The target was the head decoration protein from Hyphomicrobiales.

Target sequence: MTVLTEKLGPGSCIIQEGDHFYSRDVVVVAAGVGVTYPANTVLGKITASGKYAIYNPANNDGSQTVAAILIYPVTGEDEATVLRRHCQVKAPILNWFSGATDNQKTAGITALAALGIIAR

Starting nanobody (VHH) binder, numbered sequentially: QVQLVESGGGLVQPGGSLRLSCAASGFSVRDSFMSWVRQAPGEGFEWVSSISWDGRIYDGDSAKGRFTTSRDDAKNTLYLQMSNLQPEDTGVYYCATSVEDDDGDPGVSWGQGTQVTVSS

Backbone model:
């Protein structure tokens, strides 16, 4: 399959949602001043604030653990719809933290699968 | 209280077969999204397969054509039937279920794991 667009649109990674009223939630996503998370960004939850930020296994604030996938782009800080439960998504178009290795992406996909988010 | 207990691991020769069991308590396997995940020595976690509450099975690359996931609702037990085992299948196999806390936040409950060793 060839994708010819310069930028993927909202929800473009979604293959199937297993139970439509449980797969999505609205959360606060905090990308940071002047920072934009694109659609399909893999997120973790910051324990202290309850806000979602880009998943990075090197972090120590809670966001080192996968928690959701961003459906729509977010700039700065905003309420956002995420995939947080039982769904199937396209692994190749997920957006990972900067510098993620293939091994780190595999570990993230494994952790997502355990949550009920199947990325393949 | 959610509890998962894996069993059925052991030492097998290449080409051999094992059936792993995951006995669940504190919840019904029928109503849950459950997964098998493995960790080879010195490596990260790798997703093996999942089963959803509607009975759909999702296989990772390592499981395709060789491993079969099933459940027995009456025994409240998840199974992984492994065939044609090879040395690269050596590792600890974990059963996992998705859970939610009182606030609806997603999480995972893990079993202790069962060791599978494939060597001549």
């Amino acid at each position: 399959m060839t994708v010819l667009t310069e930028k993927l649109g909202p929800g473009s990674c979604i293959i199937q949602e297993g139970d439509h009223f449980y797969s999505r939630d609205v959360v606060v996503v905090a990308a940071g001043v002047g920072v934009t998370y694109p659609a399909n960004t893999v997120l973790g939850k910051i324990t202290a604030s309850g806000k979602y930020a880009i998943y990075n296994p090197a972090n120590n604030d809670g966001s080192q653990t996968v928690a959701a996938i961003l459906i729509y782009p977010v700039t700065g800080e905003d309420e956002a719809t995420v995939l947080r439960r039982h769904c199937q998504v396209k692994a190749p178009i997920l957006n990972w933290f900067s510098g993620a290795t293939d091994n780190q992406k595999t570990a993230g996909i494994t952790a997502l699968a355990a949550l009920g988010i199947i990325a393949r | 209280q959610v509890q998962l207990v894996e069993s059925g691991g052991g030492l097998v020769q290449p080409g051999g077969s094992l059936r792993l069991s995951c006995a669940a308590s504190g919840f019904s396997v029928r109503d849950s999204f459950m997964s098998w995940v493995r960790q080879a020595p010195g490596e990260g976690f790798e997703w093996v397969s999942s089963i959803s509450w509607d009975g759909r099975i999702y296989d990772g690359d390592s499981a395709k054509g060789r491993f079969t996931t099933s459940r027995d609702d009456a025994k409240n037990t998840l199974y992984l039937q492994m065939s044609n085992l090879q040395p690269e299948d050596t590792g600890v196999y974990y059963c996992a279920t998705s859970v939610e806390d009182d606030d609806g936040d997603p999480g995972v409950s893990w079993g202790q794991g069962t060791q599978v060793t494939v060597s001549s």

All structures and effects described here were computed, and none was confirmed by experiment.

## Mutant 1: Pro106→Ile

Pro106, in the binder's CDR3, rested against target Arg84. With isoleucine in its place, predicted binding was essentially unchanged, and the starting design remained the parent sequence. Ile106 lay against target Leu115 instead. Elsewhere, binder Tyr58 gained a hydrogen bond to target Gln16, while binder Glu100 lost its salt bridge to target Arg85, so gains and losses may have cancelled.

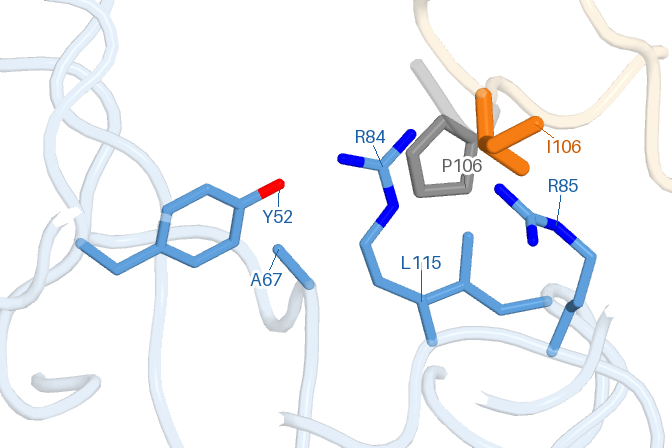
Pro106→Ile, with the old side chain in gray, the new one in orange, and target residues including Arg84, Arg85 and Leu115 in blue. In every panel, a dashed line is a polar contact in that particular model; only those that persist from model to model count as bonds in the text.

## Mutant 2: Phe33→Leu/Gly104→Asn

Phe33 in CDR1 contacted target His86, Gly116 and Ile118, and the backbone of Gly104 in CDR3 hydrogen-bonded to target Arg84. Predicted affinity fell sharply when both were changed. The binder could no longer be placed reliably. Losing the aromatic ring or glycine's backbone freedom could have been responsible, but the two effects were not separable.

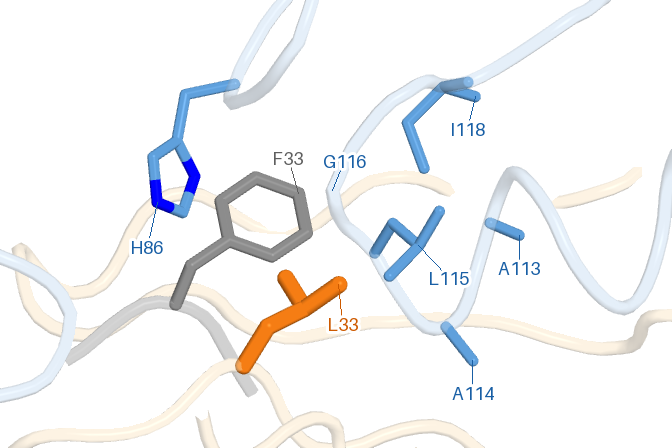
Phe33→Leu near target His86, Gly116 and Ile118.

## Mutant 3: Val108→Glu

Val108 in CDR3 sat against target Ala114 and Leu115. Glutamate here was expected to hurt badly. No dependable model of the complex emerged, plausibly because a carboxylate pressed onto this nonpolar stretch of helix would shed water without finding a compensating partner.

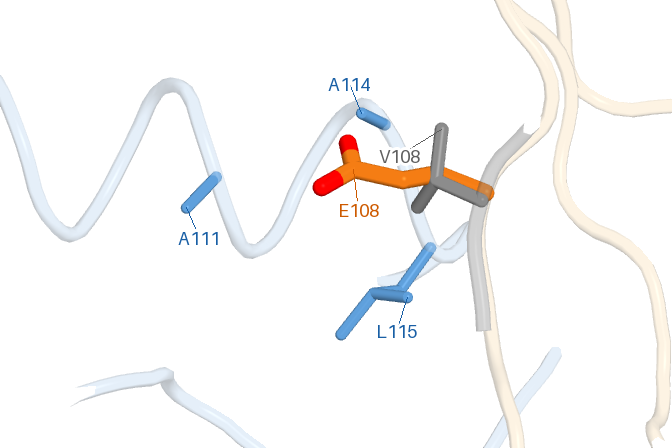
Val108→Glu beside target Ala111, Ala114 and Leu115.

## Mutant 4: Gly104→Asp

Gly104, whose backbone bonded to target Arg84, was now changed alone. Predicted binding was greatly reduced, and the binder's position became uncertain. An acid might seem well suited to a nearby arginine, but glycine can adopt backbone angles that other residues resist. The loop may have needed that freedom, or the extra charge may have repelled its acidic CDR3 neighbours.

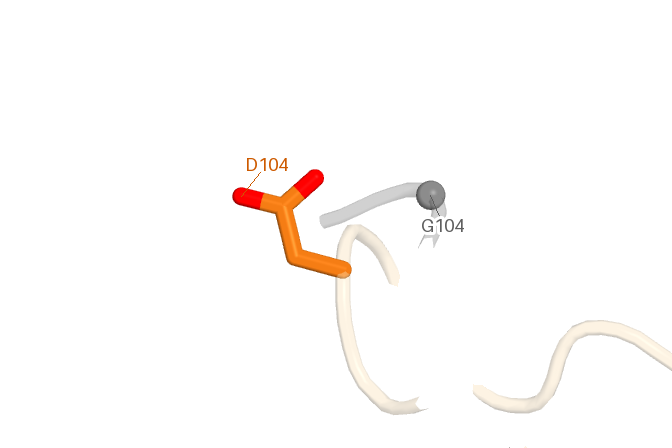
Gly104→Asp laid onto the parent's pose, with no target residue close enough to draw.

## Mutant 5: Tyr58→Val

In CDR2, Tyr58 leaned on target strand residues Gln88 and Ile118. Valine left predicted affinity about where it was, and the parent sequence was kept. Val58 preserved both contacts and also reached target Arg120, suggesting that a smaller nonpolar side chain could supply the packing needed in this parent.

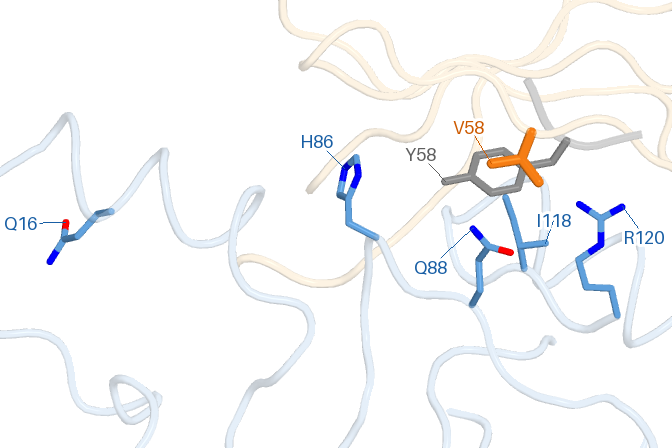
Tyr58→Val with target Gln88, Ile118 and Arg120.

## Mutant 6: Arg56→Ser/Asp105→Pro

Arg56 in CDR2 only grazed target Gln16, whereas Asp105 in CDR3 formed salt bridges with target Lys45 and Arg84. Together, the changes were expected to reduce affinity severely. The model settled on no clear binding arrangement. Proline was the likelier cause, since it removes the charge and restricts the backbone, although neither change was tried alone.

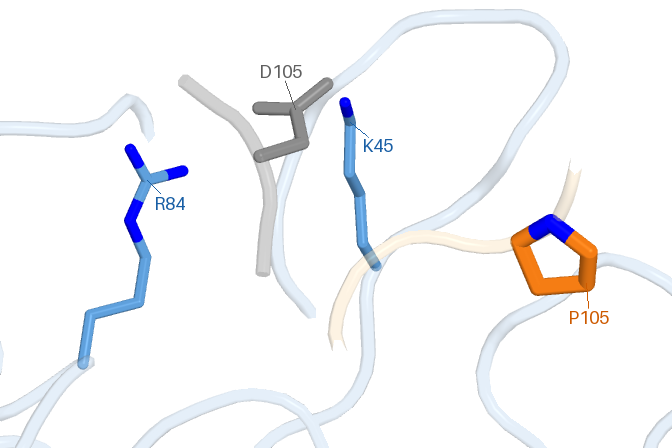
Asp105→Pro laid onto the parent's pose, near target Lys45 and Arg84.

## Mutant 7: Glu100→Asp/Asp102→Glu

These CDR3 changes altered length while preserving charge. Glu100 formed a salt bridge with target Arg85, and Asp102 had no consistent partner on the target. Predicted affinity rose, and this mutant became the parent sequence.

Asp100 kept the salt bridge, while Glu102 still made no lasting contact. Binder Pro106 gained packing against target Arg85, and binder Ser98 exchanged its packing on target Leu115 for a hydrogen bond to that residue's backbone. However, binder Gly104 lost its bond to target Arg84, and binder Lys64 approached the similarly charged target Arg120. The shorter acid at position 100 may have reseated the loop, but neither change could be credited individually.

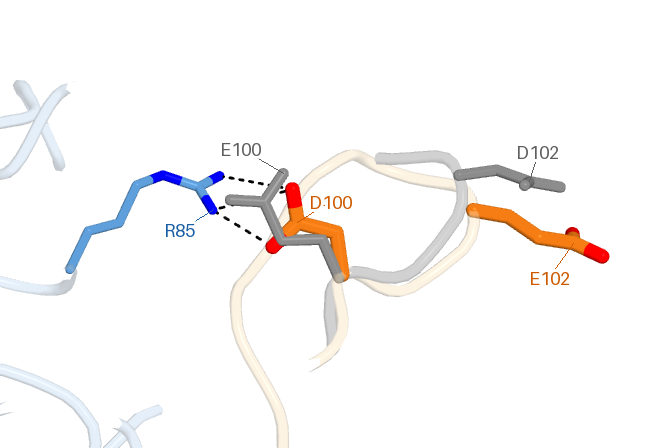
Glu100→Asp/Asp102→Glu with target Arg85.

## Mutant 8: Phe33→Asp/Asp100→Asn

Phe33 still covered target His86, Gly116 and Ile118, and Asp100 paired with target Arg85. Changing both caused a steep fall in predicted affinity and left no trustworthy picture of the interface. Either change could have contributed: one put a charge where a ring had packed, and the other neutralized half of a salt bridge.

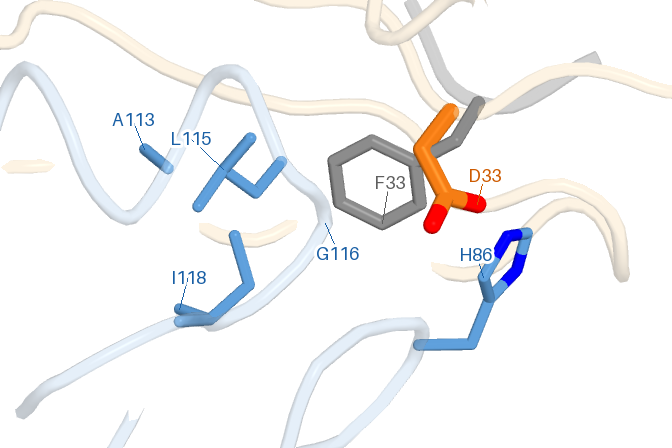
Phe33→Asp among target His86, Gly116 and Ile118.

## Mutant 9: Ser98→Val

Ser98, near the start of CDR3, hydrogen-bonded to the backbone of target Leu115. With valine, predicted binding was greatly improved, and the change was carried into the parent sequence.

Val98 packed against target Leu115, and binder Tyr58 gained both packing and a hydrogen bond with target His86. Binder Ser35, Trp53 and Arg56 lost interactions with target Ala113, Gly18 and Gln16, respectively. Covering a leucine with a nonpolar side chain was probably worth more than serine's hydrogen bond, which had to compete with water, and the new Tyr58 contacts may have added to the gain.

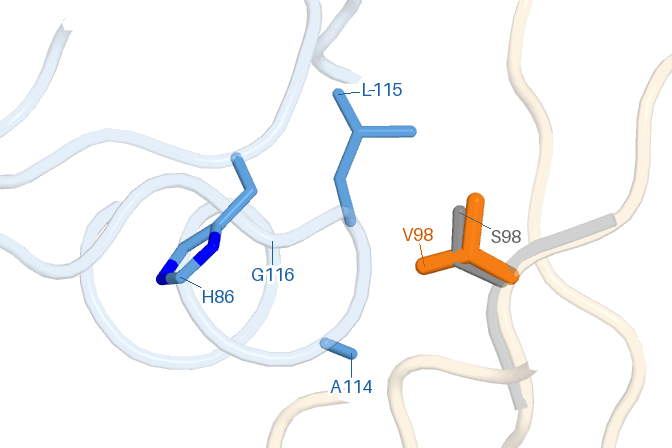
Ser98→Val next to target His86, Ala114, Leu115 and Gly116.

## Mutant 10: Trp53→Tyr/Pro106→Val

Trp53 in CDR2 lay against target Tyr22 and His86, and Pro106 against target Arg84 and Arg85. This pair of changes was expected to hurt considerably. Tyr53 retained only target His86, and Val106 merely brushed the two arginines and target Leu115. Binder Tyr58 also lost its hold on target His86, and binder Asp100 its bridge to target Arg85. Looser packing in either loop may have spread to neighbouring contacts.

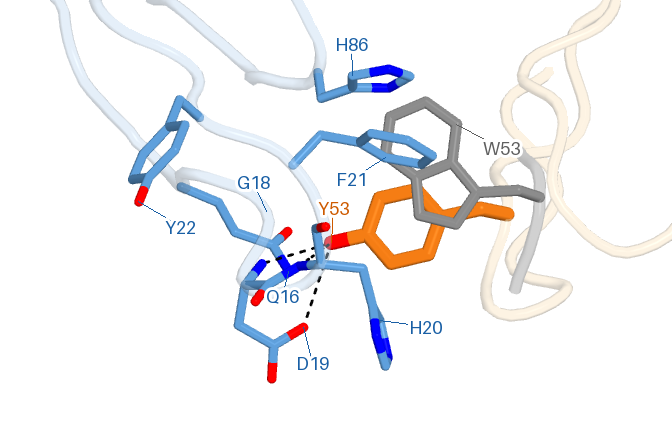
Trp53→Tyr with target residues including Tyr22 and His86.

## Mutant 11: Arg56→Phe/Asp59→Leu

In CDR2, Arg56 had no persistent target contact, and Asp59 hydrogen-bonded through its backbone to target Arg120. Predicted affinity hardly moved, so the changes were not kept. Phe56 found no steady partner either, and Leu59 made the same bond. A contact made by the backbone can survive a very different side chain, which probably explained the tolerance.

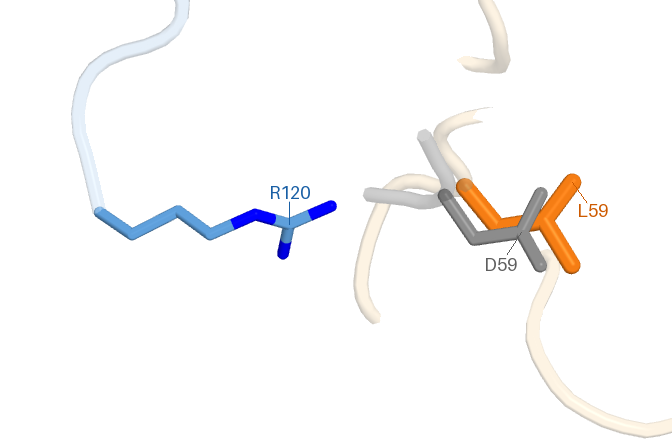
Asp59→Leu beside target Arg120.

## Mutant 12: Tyr58→Val/Pro106→Asp

Tyr58 now engaged target His86 as well as Gln88 and Ile118, while Pro106 rested on target Arg84 and Arg85. Predicted binding was strongly reduced, with no convincing placement of the binder. Aspartate may have been a poor substitute for proline's nonpolar ring. Yet Val58 could not be cleared, because it had been tolerated only before Tyr58 acquired its hydrogen bond to target His86.

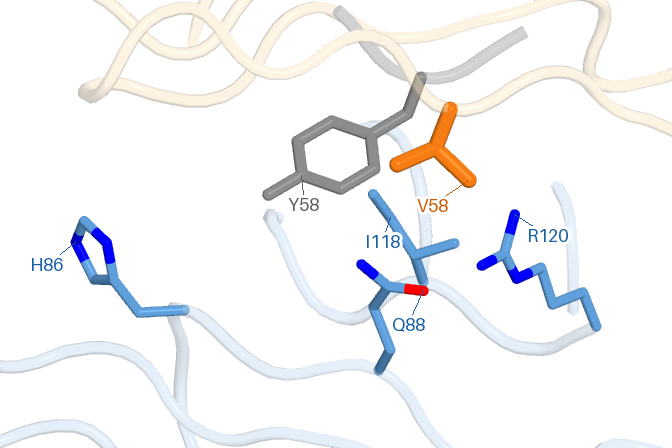
Tyr58→Val near target His86, Gln88, Ile118 and Arg120.

## Mutant 13: Ser50→Tyr

Ser50 in CDR2 made only glancing contact with target Ala113 and Ile118. On changing it to tyrosine, predicted affinity dropped far below that of the parent sequence. The complex could not be modelled with confidence. There was probably too little room for a ring, since a lightly touching residue does not necessarily border an empty pocket.

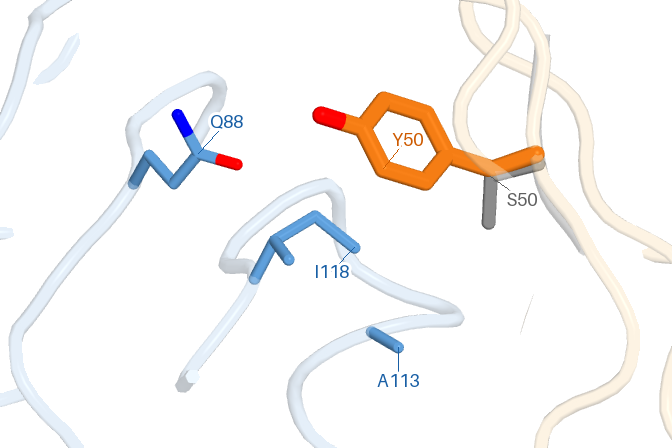
Ser50→Tyr with target Gln88, Ala113 and Ile118.

## Mutant 14: Tyr58→Arg/Asp105→Gly

Tyr58 contacted target His86, Gln88 and Ile118, and Asp105 bridged target Lys45 and Arg84. Replacing both was expected to reduce affinity drastically, and the resulting geometry was too uncertain to interpret. Adding a positive charge and removing a negative one probably suited this basic surface poorly, though each change's share was unknown.

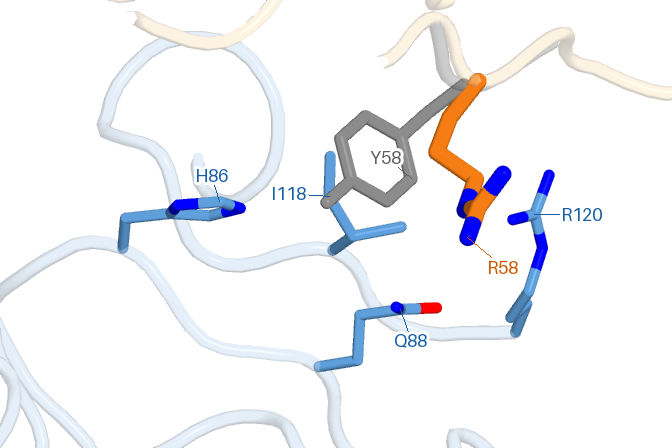
Tyr58→Arg laid onto the parent's pose, with target His86, Gln88, Ile118 and Arg120.

## Mutant 15: Ser35→Asn

Ser35 in CDR1 lay just within reach of target Ala113 and Ala114. Asparagine brought a large fall in predicted affinity, and no well-defined complex was obtained. As at binder position 50, space beside the target helix may have been limited, leaving a bulkier polar group hard to accommodate.

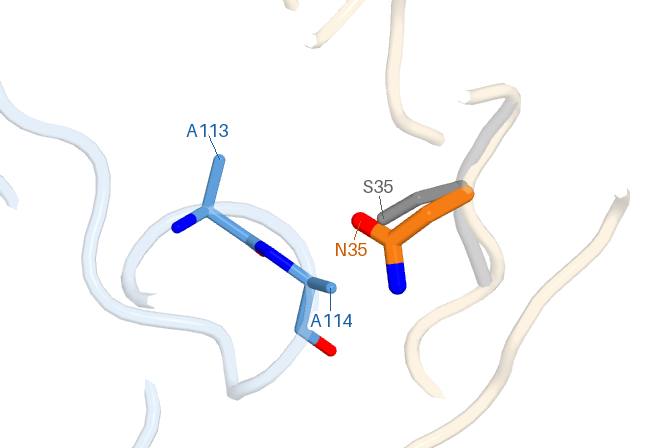
Ser35→Asn laid onto the parent's pose, beside target Ala113 and Ala114.

## Mutant 16: Asp105→Trp

Asp105, which paired with target Lys45 and Arg84 and also packed against that arginine, was here changed alone. Predicted binding was much reduced. Trp105 only skimmed target Lys45, Tyr52 and Arg84. Although binder Trp53 gained contact with target Phe21, binder Phe33 and Tyr58 both lost theirs with target His86. The acid appeared to anchor CDR3 in a way that bulk could not replace, consistent with both double mutants that removed it.

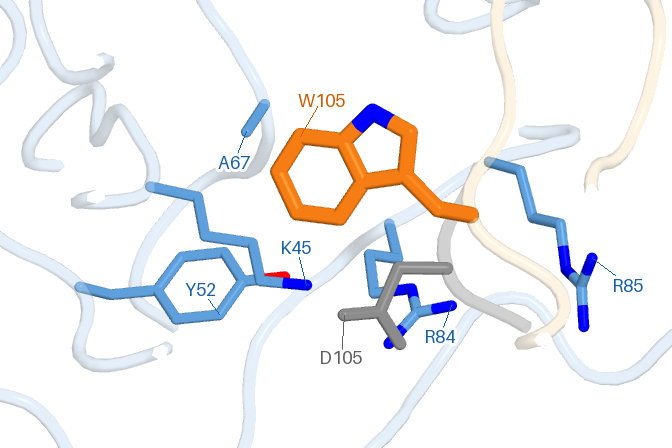
Asp105→Trp among target Lys45, Tyr52 and Arg84.

## Mutant 17: Pro106→Arg

Pro106 lay against target Arg84 and Arg85. Arginine in its place was expected to hurt substantially. Arg106 hydrogen-bonded to the backbone of target Arg84 and packed against target Arg85 and Leu115, and binder Gly104 regained its bond to target Arg84. But the new positive charge sat close to target Arg85, binder Asp100 and Asp101 lost their respective salt bridges to target Arg85 and Lys45, and binder Tyr58 stopped packing on target His86. Disrupted charge pairing probably outweighed the added contacts.

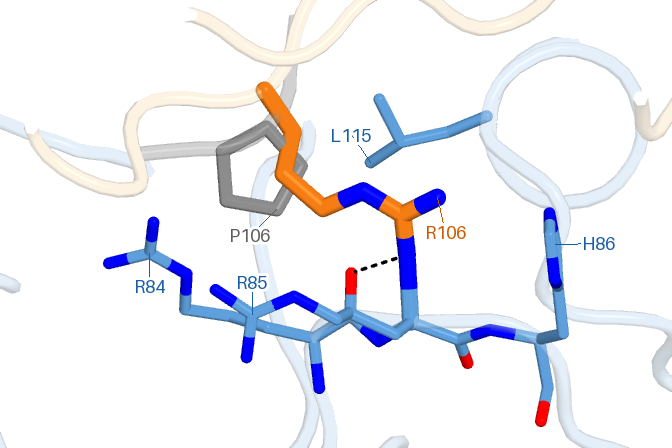
Pro106→Arg with target Arg84, Arg85, His86 and Leu115.

## The resulting design

The best design was mutant 9, carrying Ser98→Val/Glu100→Asp/Asp102→Glu. Its predicted binding was much improved over the start, and its interface was modelled with moderate confidence.

Final sequence: QVQLVESGGGLVQPGGSLRLSCAASGFSVRDSFMSWVRQAPGEGFEWVSSISWDGRIYDGDSAKGRFTTSRDDAKNTLYLQMSNLQPEDTGVYYCATVVDDEDGDPGVSWGQGTQVTVSS

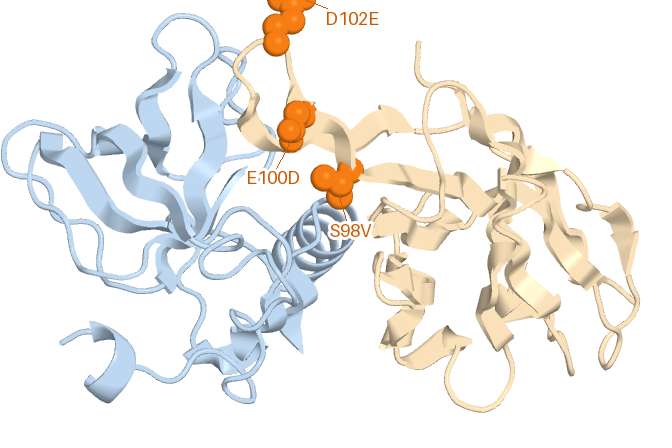
The final complex, with the target in pale blue, the binder in pale orange and the side chains that differ from the start as orange spheres.

The predictions favored an acidic CDR3 facing the target's basic residues: binder Asp105 paired with Lys45 and Arg84, Asp100 with Arg85, and Asp101 and Asp103 with Lys45. The case for keeping the acid was strongest at position 105. Within this loop, glycine at 104 and proline at 106 were the safest choices, although isoleucine at 106 was tolerated in the starting design.

Against the target helix from Thr110 to Leu115, the predictions favored nonpolar side chains, particularly binder Val98 and Val108. Framework residues Val37, Phe45, Trp47 and Trp110 of the binder also met this helix but were never varied. Binder aromatics Phe33, Trp53 and Tyr58 gathered around target His86 and appeared worth retaining, though the first two were changed only in pairs and valine could replace the third in the starting design.

The changes to avoid, by these predictions, were enlarging binder Ser35 or Ser50, placing a charge against the nonpolar helix, removing binder Asp105, and adding an acid at position 104 or a positive charge at 106.